The surface covered by the binder, a nanobody, centred on a helical stretch of the Rho-binding antiterminator from Chitinophaga, where charged and apolar side chains lay side by side, and extended to the target's C-terminal end. All structures and effects on binding described here were computed, and none was measured in the laboratory.

Target sequence: MNNSKITYTPIDCNYYDRLEAWATGQILCHIIFKSTPLQGDLSTYDGYIKNLFTINGEEFMELDNGRHLRLDQLVSVNGIALVQNQCKI

Starting nanobody: ELQLVESGGGLVQAGGSLTVSCAASGFIGRFARDGWSRQAPGKERELVAGISFAGRINYADTVKGRFTISRDNAKNTLYLQMNSLKPEDTAMYYCARKHIDIETGTDHIYWGQGTQVTVSG

In silico complex, binder last:
């Protein structure tokens, strides 16, 4: 964990489910993300989510180019913005 | 059409254990998550436990360490093992399956009719 910067809060569980569905379905993703958690310049990536994983309570994705993103860096994936919803299951 | 049927509810003493089951039948398609939620009288339905298609599990804080969710994919059956039961666990327990349309990003949750768990003492 890079503990010198910003404390991680888990993303909306419904959004996590979307990420998992895209990863397991091998769906090409257009990902818009910030260069650092919660701030920084916007960047884009077109490719596949290879894996989703958690280390010390922080959630990450691994892209097919080997890059890791902490999930709170995300702005949108495939045009669906990161939003907070109450989990029902 | 997808049908979810819960079973195994009943009356149990505080400190006891109970397993509830959910059999899924009908619609065969991609799904994102199975789960259990519960609703006590006069309260909102609340998350208890979930398991994703890939096997990632989550629990509500109020049940962590006491409840275990599992799924038998061959039988298309979801389970909730409840240990160290407390009177506040008394509720109608609903199983659910969430489908996500990965093209549109919309989701649909199919709910069972529920099974009553009552914890006395």
């Amino acid at each position: 964990m890079n503990n010198s910067k910003i404390t991680y809060t888990p993303i909306d569980c419904n959004y996590y489910d979307r990420l998992e569905a895209w990863a397991t379905g091998q769906i090409l993703c257009h990902i818009i993300f910030k260069s650092t958690p919660l701030q920084g310049d916007l960047s884009t990536y077109d490719g596949y989510i290879k894996n989703l994983f958690t280390i010390n309570g922080e959630e990450f994705m691994e892209l097919d180019n080997g890059r890791h993103l902490r999930l709170d860096q995300l702005v949108s994936v495939n045009g669906i913005a990161l939003v907070q919803n109450q989990c029902k299951i | 059409e997808l049908q979810l049927v819960e079973s195994g509810g009943g009356l149990v003493q505080a400190g006891g254990s109970l397993t509830v089951s959910c059999a899924a039948s009908g619609f065969i398609g991609r799904f994102a998550r199975d789960g259990w939620s519960r609703q006590a009288p006069g309260k909102e339905r609340e998350l208890v436990a979930g398991i994703s298609f890939a096997g990632r599990i989550n629990y509500a804080d109020t049940v962590k360490g006491r409840f275990t969710i599992s799924r038998d994919n061959a039988k298309n059956t979801l389970y909730l093992q409840m240990n160290s039961l407390k009177p506040e666990d008394t509720a109608m327990y609903y199983c659910a399956r969430k489908h996500i349309d990965i093209e549109t990003g919309t989701d649909h949750i199919y709910w069972g009719q529920g099974t009553q768990v009552t914890v006395s003492g």

Residues are numbered sequentially along each chain, without an antibody numbering scheme. Each variant was made from and compared with the reference, the best design up to that point.

## Variant 1: A54F/I100H/G105F

In the starting nanobody, A54 in CDR2 rested against target E20, while in CDR3, I100 lay on target D17 and R18 and the G105 backbone hydrogen-bonded to that arginine. When A54F/I100H/G105F was introduced, predicted binding improved, and the variant became the reference.

F54 lay across target E20, T24 and L52, and both its backbone and that of binder F53 bonded to the glutamate. H100 kept the isoleucine's partners, and F105 met target R18, W22 and I80, although contacts with target K88 were lost elsewhere. The added rings probably buried more surface, but no single edit could be credited.

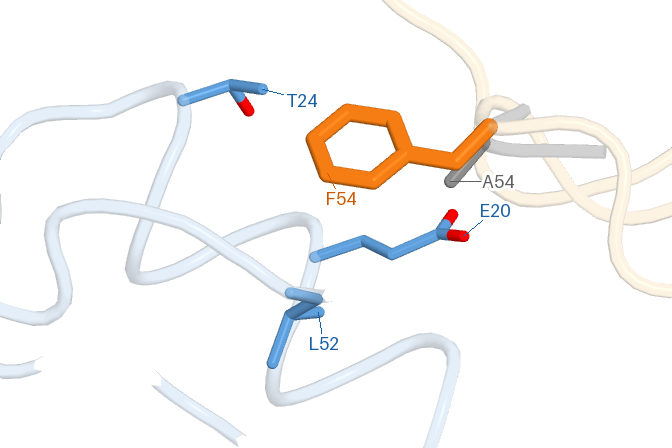
A54F beside target E20, T24 and L52, with the old binder laid onto the new pose, the old side chain gray, the new one orange and target residues blue. Only one of the repeated predictions is pictured each time, with dashes for its possible hydrogen bonds; a bond that most other predictions lack is treated as absent in the text.

## Variant 2: R30Q/S52N/F105V

These edits replaced R30 in CDR1 and S52 in CDR2, hydrogen-bonded to target T24 and E20 respectively, along with F105, which lay against target R18, W22 and I80. The calculation suggested far poorer binding, and the edits were dropped. The nanobody could not be placed reliably on the target, so no contacts were available to show which edit mattered.

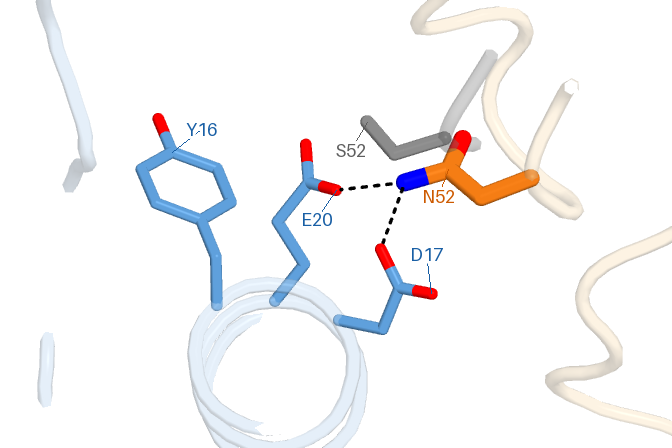
S52N with target Y16, D17 and E20.

## Variant 3: H100S

H100S removed a CDR3 ring that sat on target D17 and R18. By the model's reckoning, the variant bound about as well as the reference, which was retained. Serine made no consistent contact, while binder I102 gained one with target W22. Histidine had apparently contributed little despite touching the helix.

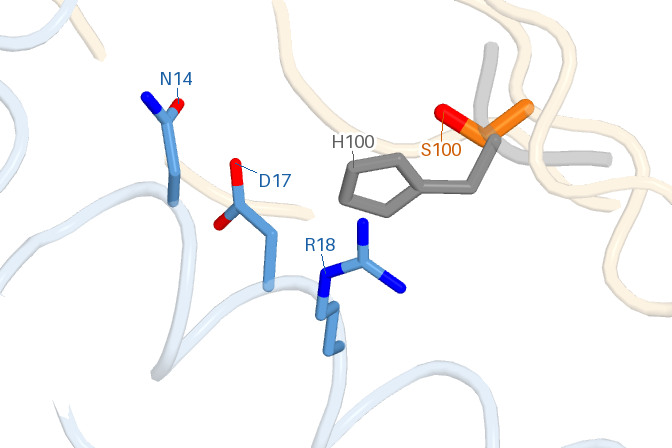
H100S with target N14, D17 and R18.

## Variant 4: R56W

R56 in CDR2, here exchanged for tryptophan, engaged the target through a salt bridge to E59, a hydrogen bond to the I11 backbone and contact with Y16. The predicted outlook for binding was strongly negative, and arginine stayed. No reliable arrangement of the complex emerged. A rigid, neutral indole presumably could not replace the reach and charge of arginine.

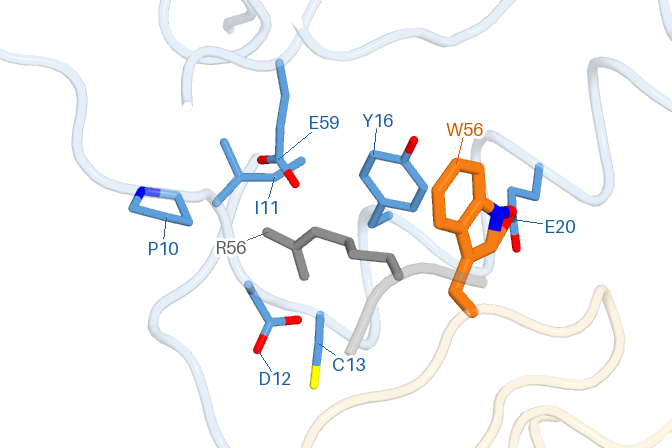
R56W among target residues including I11, Y16 and E59.

## Variant 5: R30H/S52H/F54I

Before these edits, binder R30 and S52 hydrogen-bonded to target T24 and E20 respectively, and binder F54 covered both of those residues and target L52. With R30H/S52H/F54I in place, predicted binding declined sharply, and the reference stood. The model found no dependable pose, and the effects of the three edits could not be separated.

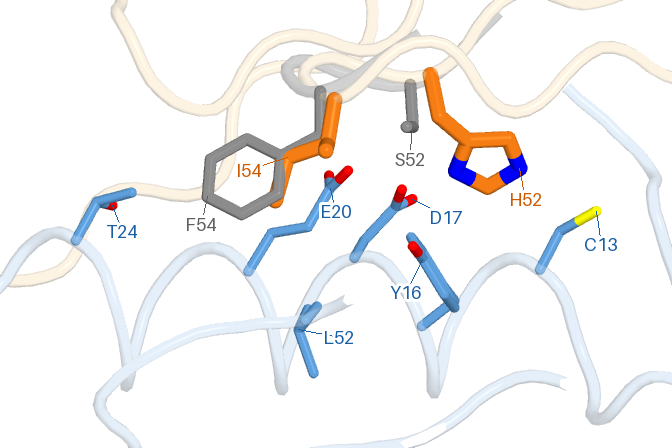
F54I and S52H with target residues including Y16, E20, T24 and L52.

## Variant 6: I102V

I102V trimmed one carbon from a CDR3 side chain that leaned on target I27. Modelling suggested essentially unchanged binding, and the edit was not carried forward. Valine only grazed target A21, so the contact with target I27 seemed to be worth little.

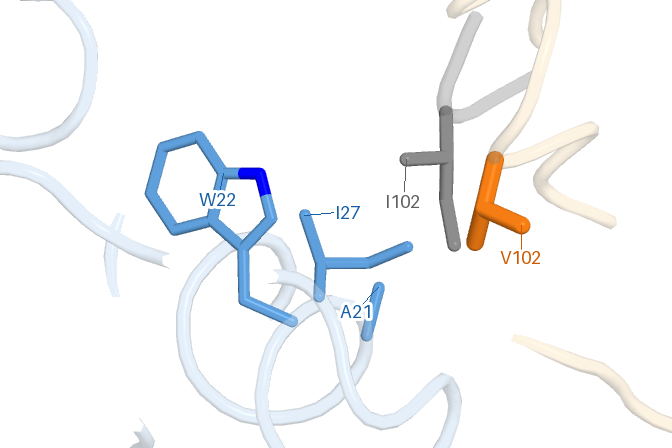
I102V with target A21, W22 and I27.

## Variant 7: S52T

S52T added a methyl group beside the hydroxyl that bonded to target E20. The model judged this variant a weaker binder than the reference, so serine remained.

Threonine kept the hydrogen bond and touched target Y16, and binder F54 reached target A23. However, binder R33 lost its packing against target C13 and D17 and its bond to the target I89 backbone. The branched side chain may have nudged the nanobody out of position.

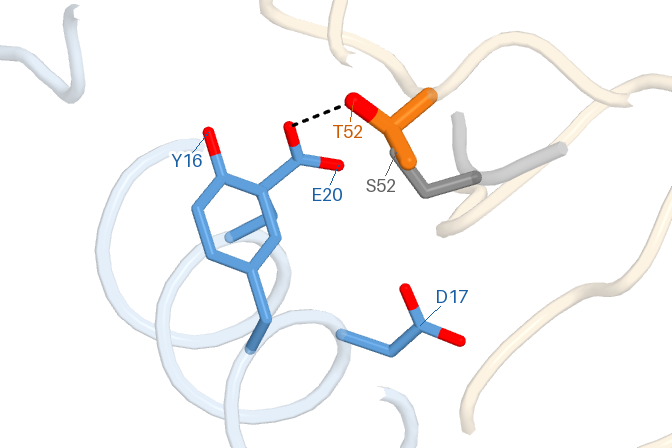
S52T with target Y16, D17 and E20.

## Variant 8: R97M

R97M removed the charge from a CDR3 residue that only brushed target I89. The computed effect on binding was unfavorable, and the edit was discarded.

Methionine had no lasting target contact. Binder N58 gained one with target C87, but target I89 lost its backbone bond to binder R33 and its contact with binder A96. R97 may therefore have acted indirectly, by supporting the shape of this part of the site.

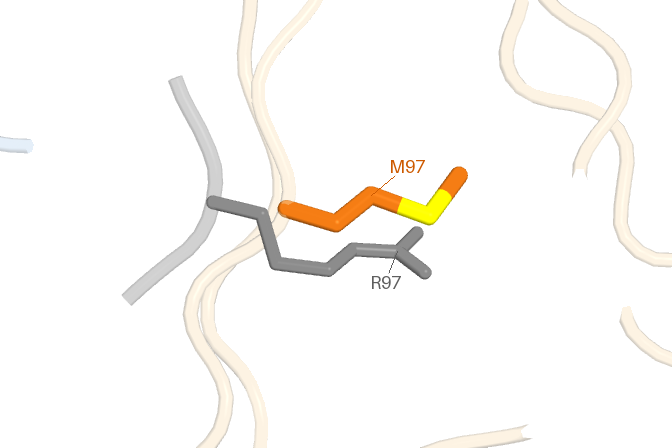
R97M, with no target residue close enough to be drawn.

## Variant 9: H100I

H100I returned the starting residue to the position where histidine contacted target D17 and R18. When it was introduced, modelled binding improved, giving a new reference.

Isoleucine touched the same residues, so the contacts alone did not explain the gain. An aliphatic side chain may have suited the carbon portions of those residues better than either histidine or serine. The result also implied that the first variant owed its advantage to one or both phenylalanines.

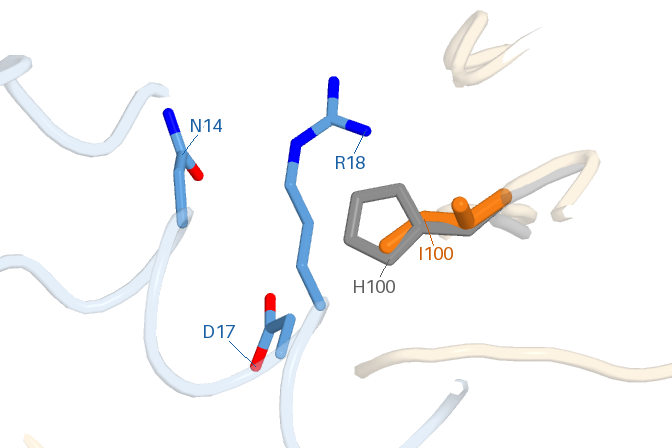
H100I with target N14, D17 and R18.

## Variant 10: R33F

R33F replaced a CDR1 arginine that lay against target C13, D17 and I89, forming a salt bridge with the aspartate and a hydrogen bond to the isoleucine backbone. The prediction pointed to much poorer binding, and R33 was kept.

Phenylalanine still touched target D17 and I89 but made neither polar interaction, and binder A96 and K98 lost contact with target I89. Bulk seemed a poor substitute for positive charge beside the aspartate.

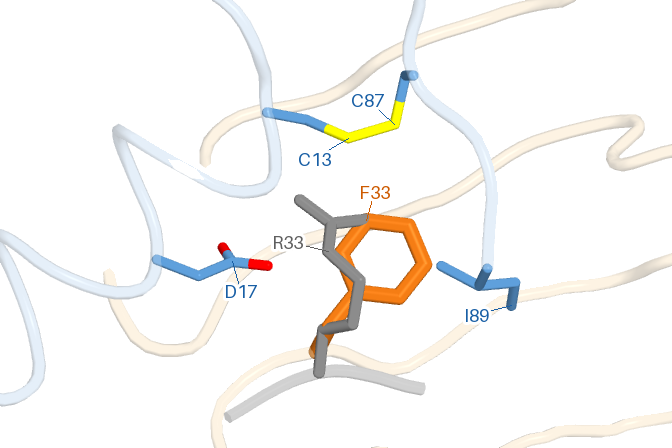
R33F with target C13, D17, C87 and I89.

## Variant 11: F105T

In the current reference, F105 rested on target W22 and I80, and its backbone bonded to target R18. With threonine in its place, the nanobody was predicted to be about as good a binder, and the reference was unchanged. T105 lost the tryptophan contact but preserved the other interactions, suggesting that the ring was dispensable.

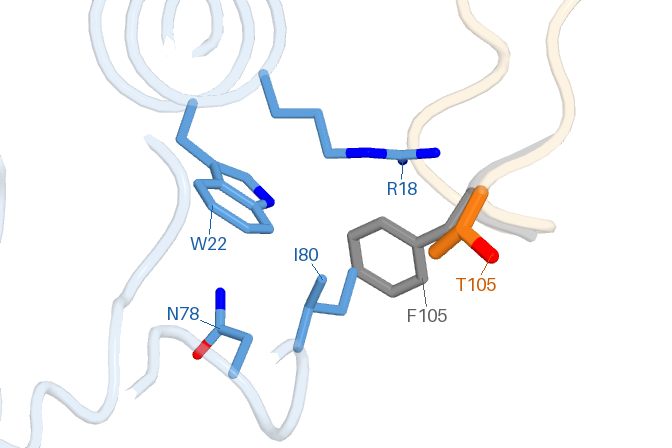
F105T with target R18, W22, N78 and I80.

## Variant 12: R30I

R30I placed an apolar side chain where arginine now only skimmed target T24 and G25. The predicted outlook was neutral, and the edit was not adopted. Isoleucine retained a glancing contact with target T24, and positive charge appeared unnecessary at this edge of the interface.

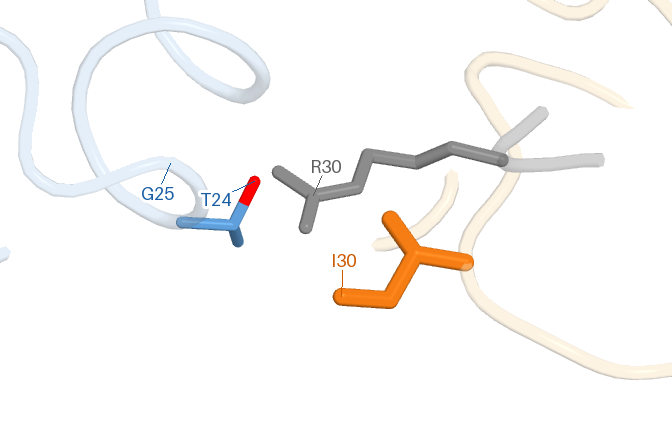
R30I with target T24 and G25.

## Variant 13: R30N

R30N exchanged the same arginine, lightly touching target T24 and G25, for a short amide. On its introduction, predicted binding declined, and the reference held. Asparagine made no persistent contact. Arginine and isoleucine both offer more aliphatic surface, which may have mattered, although such faint contacts explained the difference poorly.

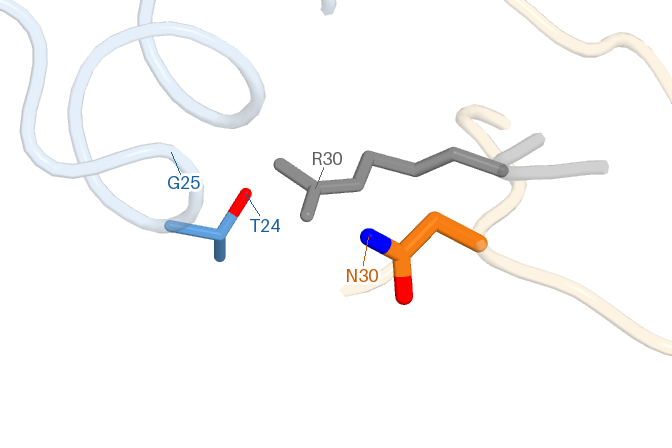
R30N with target T24 and G25.

## Variant 14: S52A

S52A deleted the hydroxyl that bonded to target E20. The calculation suggested far weaker binding, and serine was retained.

Alanine lay against target Y16 without the hydrogen bond. Binder F54 gained contact with target A23, while binder I100 lost contact with target R18. Taken with S52T, this suggested that the site needed both a hydroxyl and a small, unbranched side chain.

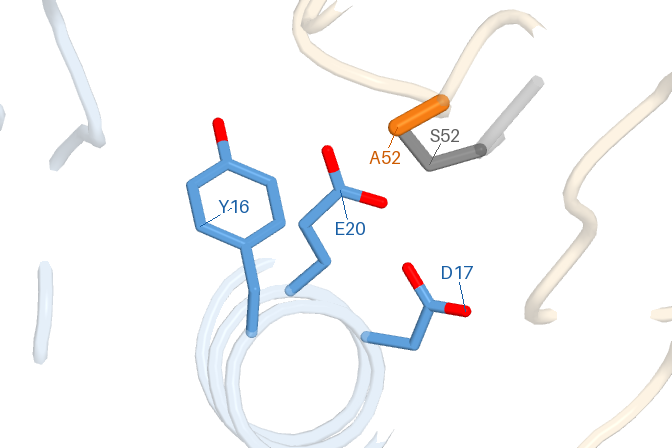
S52A with target Y16, D17 and E20.

## Variant 15: R56Y

R56Y replaced the arginine that lay along target Y16, paired with target E59 and bonded to the target I11 backbone. By the model's estimate, the variant was a much weaker binder, and it was set aside.

Tyrosine still touched target Y16 and E59 and even hydrogen-bonded to the glutamate. However, the salt bridge and backbone bond were gone, and binder F54 lost contact with target L52. As with tryptophan, a neutral ring seemed unable to stand in for the guanidinium group.

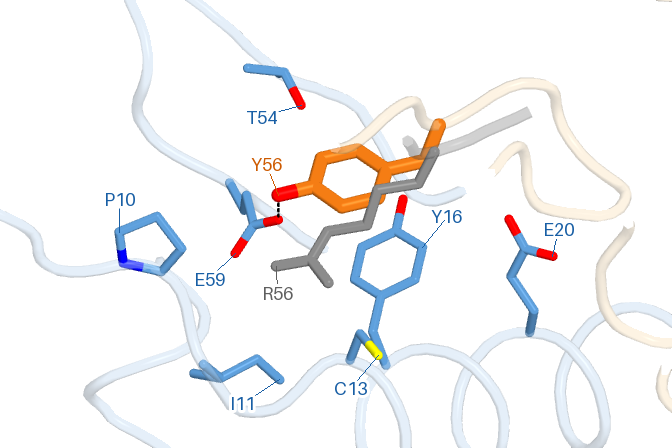
R56Y among target residues including I11, Y16 and E59.

## Variant 16: N58D

N58D put a negative charge on a CDR2 residue in marginal contact with target C13 and C87. The predicted outlook for binding was positive, and the variant became the reference.

Aspartate itself only grazed target C13, but binder S52 now met target Y16 and binder R56 met target C13. The carboxylate may have helped to position the nearby arginine, although the contacts did not establish this.

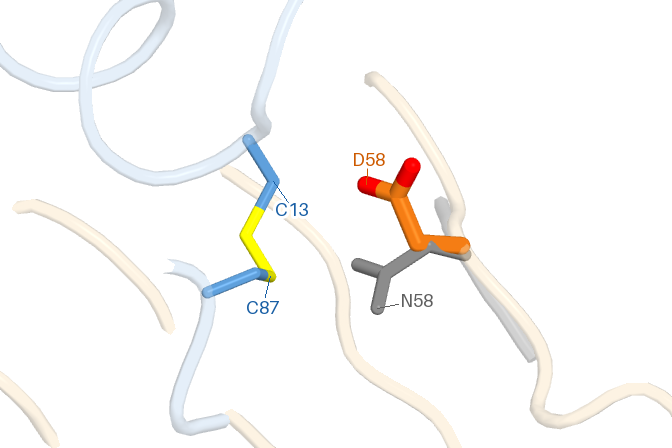
N58D with target C13 and C87.

## The resulting design and the target's preferences

The best design carried A54F/N58D/G105F. It was predicted to bind far better than the starting nanobody, and its interface was modelled with confidence.

Final nanobody: ELQLVESGGGLVQAGGSLTVSCAASGFIGRFARDGWSRQAPGKERELVAGISFFGRIDYADTVKGRFTISRDNAKNTLYLQMNSLKPEDTAMYYCARKHIDIETFTDHIYWGQGTQVTVSG

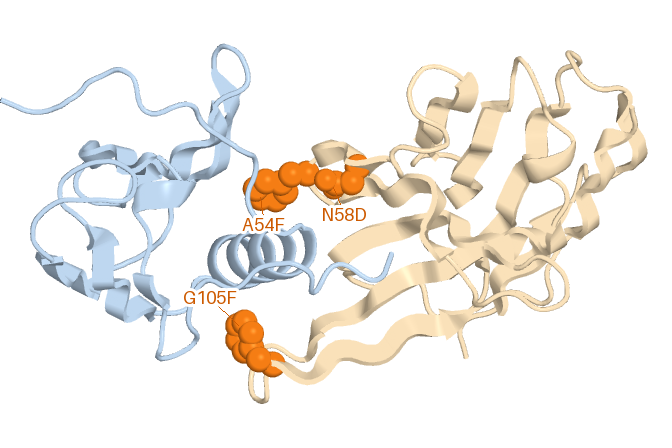
The whole final complex, with the target pale blue, the binder pale orange and side chains that differ from the start as orange spheres.

Above all, the predictions favored three polar anchors on the binder: arginine at 33 against target D17, serine at 52 against target E20, and arginine at 56 spanning target E59 and the I11 backbone. Binder K98 also paired with target D17, and binder L47, A96 and W111 gathered around target I89, though none of these four was varied.

Around the anchors, the favored design offered apolar surface, with isoleucine at 100 along the target helix and phenylalanine at 54 over target E20, T24 and L52, although the latter was never tested alone. Aspartate was preferred to asparagine at binder position 58. There was more latitude at binder positions 30, 102 and 105, which accepted isoleucine, valine and threonine respectively.

The predictions argued against aromatic replacements for binder R33 or R56, branching or loss of the hydroxyl at 52, asparagine at 30 and methionine at 97. They favored adding apolar contact where it left the salt bridges and side-chain hydrogen bonds of the anchors intact.